A phenylalanine stands out from one helix of formamidopyrimidine-DNA glycosylase, a DNA repair enzyme, here from Alphaproteobacteria. Isoleucines and glutamates surround the ring, making a site that is partly oily and partly acidic. Our starting design is a 77-residue minibinder that lays its first and third helices across it.

Target sequence: MPELPEVETVKNSLYPIIGKKILSINTSGKKFRITPPANFCNLLLNKRITDLTRRSKYILIHLEDENILVIHLGMSGKILLNTETHNNKHNHLEIDLTGDNRLIFNDARRFGLYTVIPGSEINTHNLFKNLGVEPLTPALNPGYLHKIFKNRAAPIKPLLMDASLIVGVGNIYAAESLFRAKISPLRAAKSLNEGEIATLCEMIKIILFEAIESGGSTLRDYVRSSGDIGYFQHKFKVYGRVGQECYICEEVILNNKMAGRSTFYCPKCQS

Starting binder: MRRLLIRHNVFQFMPGSGDEEALERMVDVISDAVAKKDSEEEKSELVIRFMRLIIKLANRGASARTILDEVRKLARQ

Modelled complex:
């Protein structure tokens, strides 16, 4: 499943569409978990794209009238810019833009979505209203982490993955962040001291940014075949490495199931 | 394209609270240093070094001007 870095990478690859005008829209008519408004195509037609942003795992394409085209990739979704797909049966949204640009949303499993939402309604919409803080902004800070951890006896890792608290941190980046912070995923959240919280906050931001940067200069290739976490998987220190030696201390990486999810950690480096 | 991403990242971590001139200077300093590198791998590694520094100092409550001074020092290495 795409986490924040993979969605941000796709959003960054779409930068060339800013300033372009929508000339035509075609949909497959296939059902998704959200049904766009009946006038979806009319709301988009002839509108100029003014900006691209991301919230959680949603890509937000801002239009000149302040409507926002919202796309979620789900598990198998791709956004293709000026390229063809090997299996066009799964093309569900096709947009022609000025300058001979063509945007395609392809989703074989249809676990994603697309819709249009007025910009003034975005923060109260059901898709967005209960989302936690963006970790790559000052909204994630040591004070915030202290607040959400101080009364929680639950282990730290599931709290990092709770999208109502922090968006975009999944099983991979929670495990890798905790390794870099030298914090056991089994620690009760309230047991973290001020120094550990500050370090964890810092490591979450650093690892998410490094993951995004690992797709940087080759980003256009990922737009054409996205769904892969790119080159960052070669930098994993613990994730998926159960039974292998820790690169720091040579102790064996362990796997512990937490809330039905595999949790990888080094028992010597992380306490 | 790279300068635009550097600007996005600097402004994303450092809210628009008061010292936009310092933020723009950070973007200039980082972009100039990165442009001197020969490969995209080297450029990416240097961007990561700058952003690690910014993230660390911002988490500690440093001002934008303090961070700019440190960014300038890193660029001279």
């Amino acid at each position: 499943m795409p986490e924040l870095p993979e969605v941000e990478t796709v959003k960054n690859s779409l930068y060339p569409i800013i300033g372009k005008k929508i000339l035509s829209i075609n949909t497959s008519g296939k059902k998704f978990r959200i049904t766009p408004p009946a006038n979806f195509c009319n709301l988009l037609l002839n509108k100029r794209i003014t900006d691209l942003t991301r919230r959680s795992k949603y890509i937000l394409i801002h239009l000149e009238d302040e409507n926002i085209l919202v796309i979620h990739l789900g598990m198998s979704g791709k956004i293709l810019l000026n390229t063809e797909t090997h299996n066009n049966k799964h093309n569900h949204l096709e947009i022609d833009l000025t300058g001979d640009n063509r945007l395609i949303f392809n989703d074989a499993r249809r676990f994603g979505l697309y819709t249009v939402i007025p910009g003034s309604e975005i923060n109260t919409h059901n898709l967005f209203k209960n989302l936690g803080v963006e970790p790559l902004t000052p909204a994630l800070n040591p004070g915030y982490l202290h607040k959400i951890f101080k009364n929680r006896a639950a282990p730290i890792k599931p709290l990092l993955m709770d999208a109502s608290l922090i968006v975009g941190v999944g099983n991979i980046y929670a495990a890798e962040s905790l390794f870099r912070a030298k914090i056991s995923p089994l620690r009760a959240a309230k047991s973290l001291n001020e120094g550990e919280i500050a370090t964890l906050c810092e490591m979450i931001k650093i690892i998410l940014f490094e993951a995004i940067e690992s797709g940087g200069s080759t980003l256009r290739d990922y737009v054409r075949s996205s769904g892969d976490i790119g080159y960052f998987q070669h930098k994993f220190k613990v994730y998926g490495r159960v039974g292998q030696e820790c690169y720091i201390c040579e102790e064996v990486i362990l796997n512990n199931k937490m809330a039905g999810r595999s949790t990888f950690y080094c028992p010597k480096c992380q306490s | 394209m790279r300068r635009l991403l550097i600007r996005h990242n600097v402004f994303q971590f450092m809210p628009g609270s008061g010292d936009e001139e310092a933020l723009e200077r950070m973007v200039d300093v980082i972009s100039d240093a990165v442009a001197k590198k020969d490969s995209e791998e080297e450029k990416s590694e240097l961007v990561i070094r700058f952003m690690r520094l910014i993230i660390k100092l911002a988490n500690r409550g440093a001002s934008a001007r303090t961070i700019l001074d440190e960014v300038r020092k890193l660029a001279r290495q």

Every structure and every effect on binding described here comes from computation, not experiment. Each mutant is built on the working design, the best one so far.

## Mutant 1

Under the L5V/S44D/K56I variant, interaction with the target is predicted to be strongly disfavored. No reliable bound arrangement emerges, so contacts cannot explain why. One suspect is S44D, which replaces a hydrogen bond partner of target E213 with a like charge. The starting design stays.

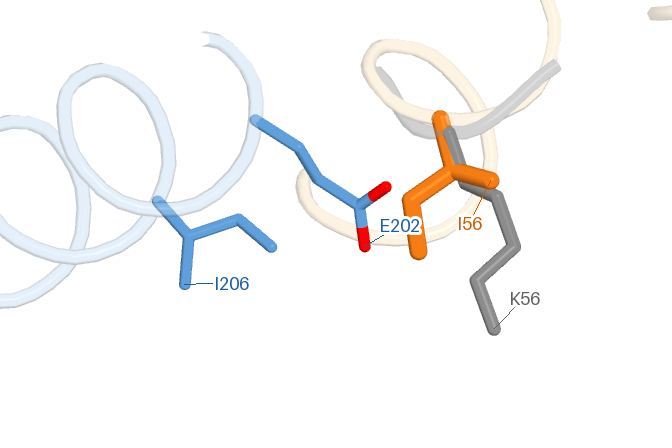
K56I, overlaid on the earlier pose near target E202 and I206, with the old side chain gray, the new one orange and target residues blue. Each close-up shows one of several predicted models, with close polar atoms joined by dashes; only those that persist from model to model count as bonds in the text.

## Mutant 2

On this prediction, M51F/K56R would make binding stronger. Both changes lie in helix 3. Like the methionine before it, binder F51 rests against the target's phenylalanine, F209, but now pairs ring with ring. Where lysine simply touched target E202, R56 forms a salt bridge and also reaches target I206.

Either change could account for the gain, which comes even though binder I48 loses touch with the target's ring. This becomes the working design.

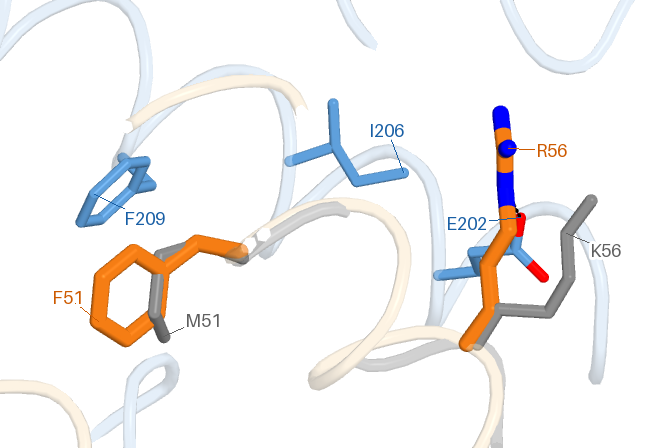
K56R and M51F with target E202, I206 and F209.

## Mutant 3

L4E/Q12D/M14L in the binder is modelled to weaken binding sharply. The model cannot place this mutant with confidence. In helix 1, L4 had leaned on target Y15 and Q12 on target L136, while M14 had no regular partner. Acids may be poor company for those largely nonpolar target residues. The changes are dropped.

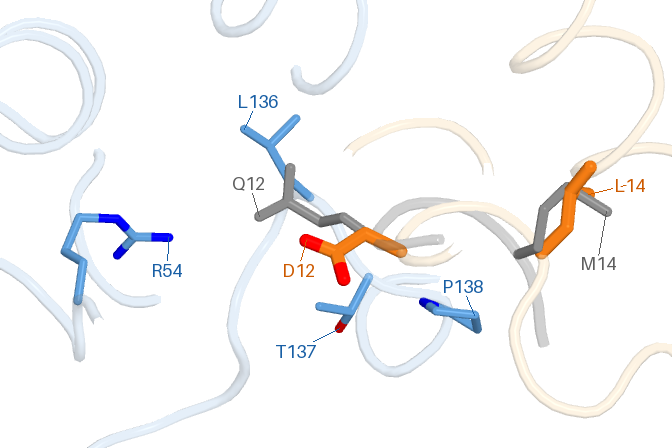
Q12D and M14L with target R54, L136, T137 and P138.

## Mutant 4

With N9Y/F13M/V47T, the interaction is expected to be favored. Binder N9 touched only target F209. Tyrosine keeps that contact, reaches target I212 and hydrogen bonds to target E8 and N12, plausibly because a ring tipped with a hydroxyl suits the border between oily and polar surfaces.

Binder M13 still meets target L136 and F209, and T47 still meets target F209 and E213. Elsewhere, binder Q12 picks up target T137, and binder R56 loses its salt bridge. The tyrosine is an appealing explanation, but it is not tested alone. All three changes carry forward.

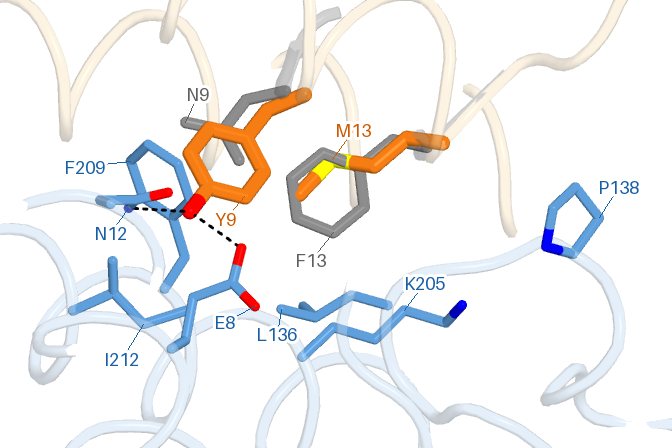
F13M and N9Y with target residues including E8, N12, L136, F209 and I212.

## Mutant 5

By the model's estimate, P15A/N59T would tighten binding. Alanine, in the loop after helix 1, inherits the contact with target P138. Threonine, in helix 3, keeps those with target P142, C201 and E202. With the same partners as before, the contacts do not explain the gain. Both changes join the working design.

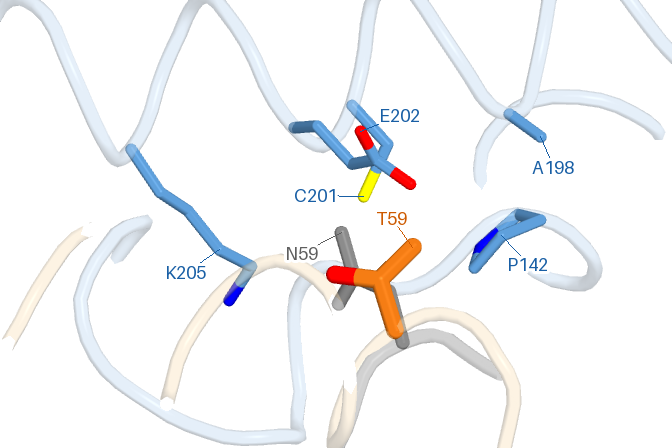
N59T with target P142, A198, C201, E202 and K205.

## Mutant 6

R2N/L4Q/Q12A in helix 1 leaves predicted binding about as it is. Position 2 gives up its salt bridge to target E213, Q4 stays against target Y15, and A12 only grazes the target loop around L136. Binder M1 shifts from target Y15 to F209 and E213. The lost contacts seem either minor or compensated, and the working design is unchanged.

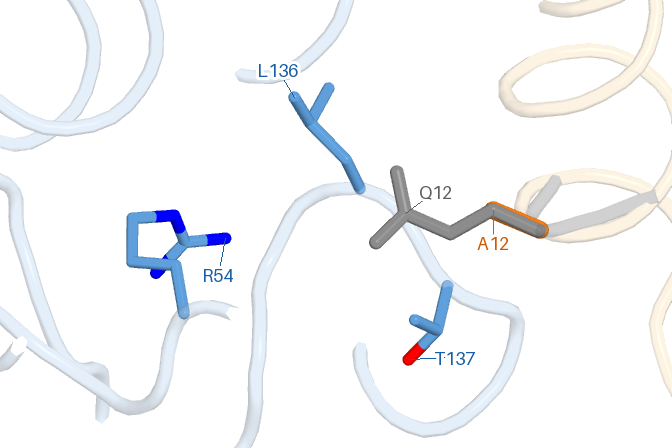
Q12A with target R54, L136 and T137.

## Mutant 7

Under Y9F/A15E/I48M, the interaction is computed to be disfavored. Without its hydroxyl, position 9 loses the hydrogen bonds to target E8 and N12. Binder E15 adds a contact with target T137 and M48 adds one with target F209, while several helix 1 contacts rearrange. The missing hydrogen bonds may outweigh the extra packing, though the three changes cannot be separated. None is kept.

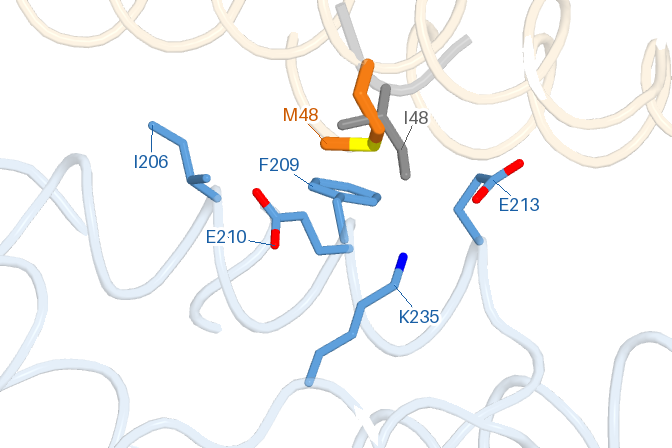
I48M with target I206, F209, E210, E213 and K235.

## Mutant 8

The prediction is that H8W/S44Y/I48R would make binding weaker. Binder H8 and S44 had hydrogen bonded to target K11 and E213, respectively, whereas their bulky replacements merely touch target N12 and E213. Binder R48 gains a salt bridge with E213 but approaches the target's positive K235, and binder R2 loses its own bridge. Lost hydrogen bonds and repulsion could both contribute. The working design stands.

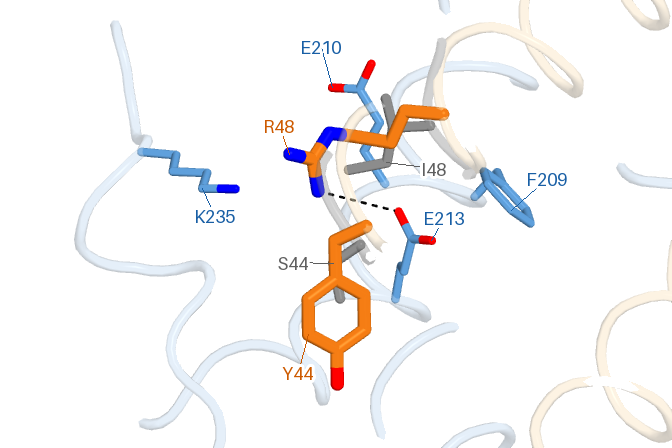
I48R and S44Y with target F209, E210, E213 and K235.

## Mutant 9

L4F/F51N/R60P in the binder greatly weakens modelled binding. Position 4 remains against target Y15. Position 51 still touches target F209, but offers a small polar amide in place of a ring, and binder T47 loses its contact there. Proline removes the salt bridge from position 60 to target E202 and may distort helix 3. The mutant is set aside.

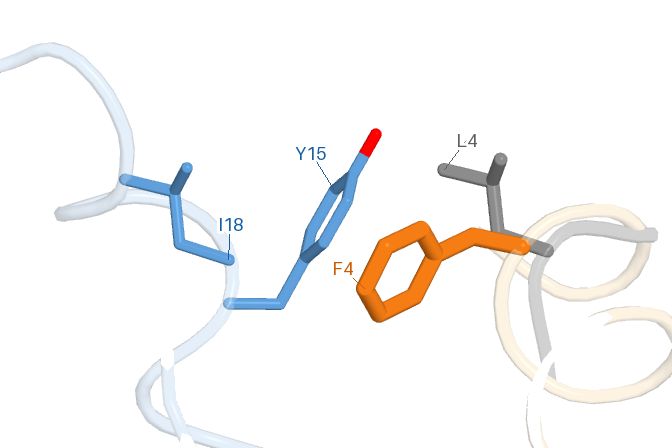
L4F with target Y15 and I18.

## Mutant 10

With L4F/R60E, the interaction is predicted to be essentially unaffected, so the working design stays. Again binder F4 meets target Y15, and again the bridge to target E202 disappears. Both look tolerable, which suggests that the previous mutant suffered from F51N, from the proline itself, or from both.

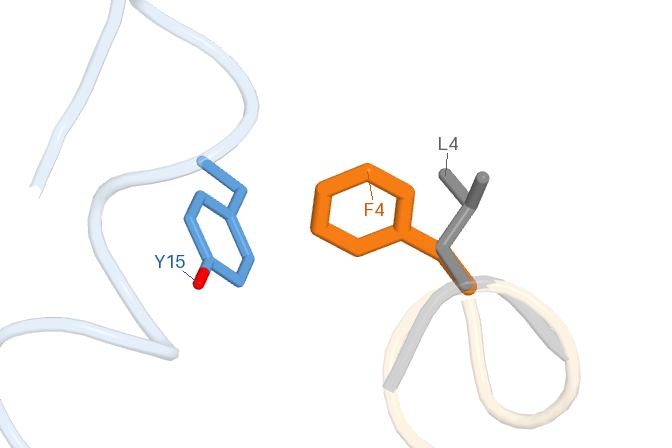
L4F beside target Y15.

## Mutant 11

On this calculation, R2H/S44A/R52K would make binding little different. Target E213 loses its salt bridge with position 2 and its hydrogen bond with position 44, though alanine still touches it. Binder K52 preserves the bridge to target E210.

The serine's hydrogen bond thus appears dispensable. If aspartate or tyrosine did harm there earlier, charge or bulk is the likelier reason. Nothing carries forward.

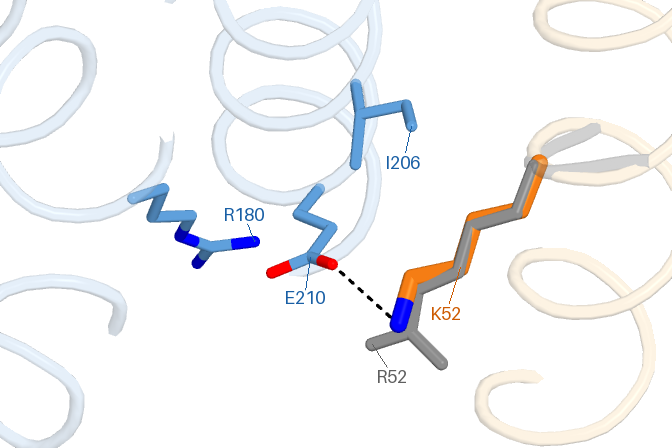
R52K with target R180, I206 and E210.

## Mutant 12

R52N/R56I in helix 3 leaves expected binding roughly level. Asparagine gives up the salt bridge to target E210 but also removes a positive charge near target R180, and the two effects may cancel. Isoleucine covers target E202 and I206 as arginine did, hinting that position 56 does not need its charge here. The working design is retained.

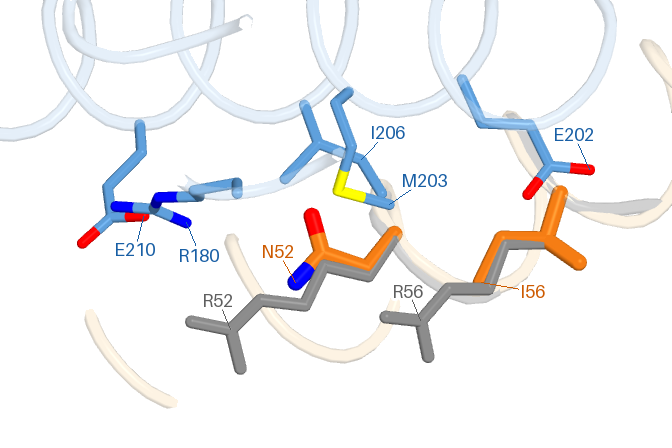
R56I and R52N with target R180, E202, M203, I206 and E210.

## Mutant 13

Under Y9F/I55V, the modelled interaction is heavily disfavored. Position 9 again loses its hydrogen bonds to target E8 and N12. In helix 3, V55 keeps the isoleucine's partners, target E202, K205 and I206, but with one less carbon it may fit more loosely. Both mutants containing Y9F fare worse, which implicates the hydroxyl without isolating it. Neither change is kept.

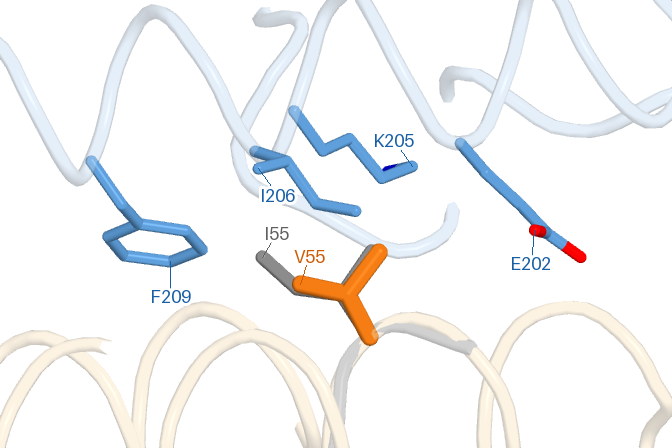
I55V with target E202, K205, I206 and F209.

## Mutant 14

As predicted here, Q12R/T47V would make binding much the same. Arginine trades contact with target L136 for a salt bridge to target E134, perhaps offset by the target's nearby R54. Valine touches target F209 and E213 just as threonine does, suggesting that mutant 4 owed more to position 9 or 13. The working design stays.

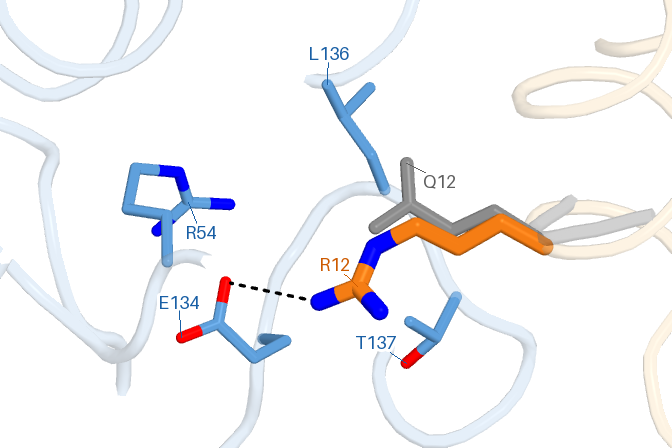
Q12R with target R54, E134, L136 and T137.

## What this target wants

The best design carries N9Y/F13M/P15A/V47T/M51F/K56R/N59T and is predicted to bind far better than the start.

Final binder: MRRLLIRHYVFQMMAGSGDEEALERMVDVISDAVAKKDSEEEKSELTIRFFRLIIRLATRGASARTILDEVRKLARQ

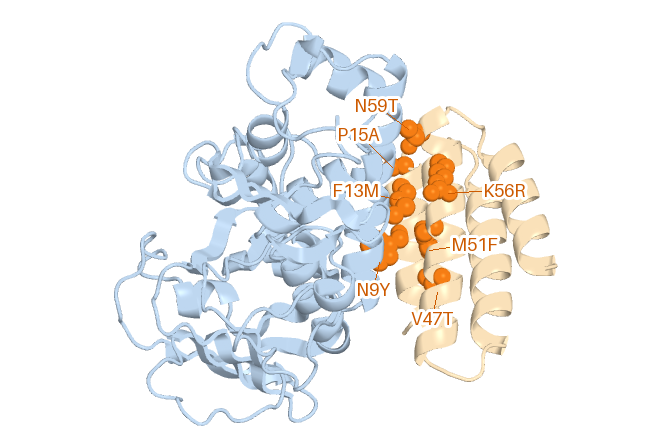
The final complex, with the target pale blue, the binder pale orange and side chains that differ from the start as orange spheres.

The predictions favor surrounding target F209 with large, mostly nonpolar side chains: phenylalanine at binder position 51, methionine at 13 and tyrosine at 9, whose hydroxyl can also reach target E8 and N12. Isoleucine at 55 and a long or hydrophobic side chain at 56 cover target I206. Alanine at 15 and threonine at 59 are favored as a pair. Since every mutant combines changes, these individual preferences remain inferences.

Salt bridges from binder positions 2, 52 and 60 look optional. The predictions argue against removing the hydroxyl at 9, shrinking 51 or 55, and putting proline in helix 3. They also suggest caution with acids at 4, 12, 15 and 44, bulky rings at 8 and 44, and replacements for the isoleucine at 48.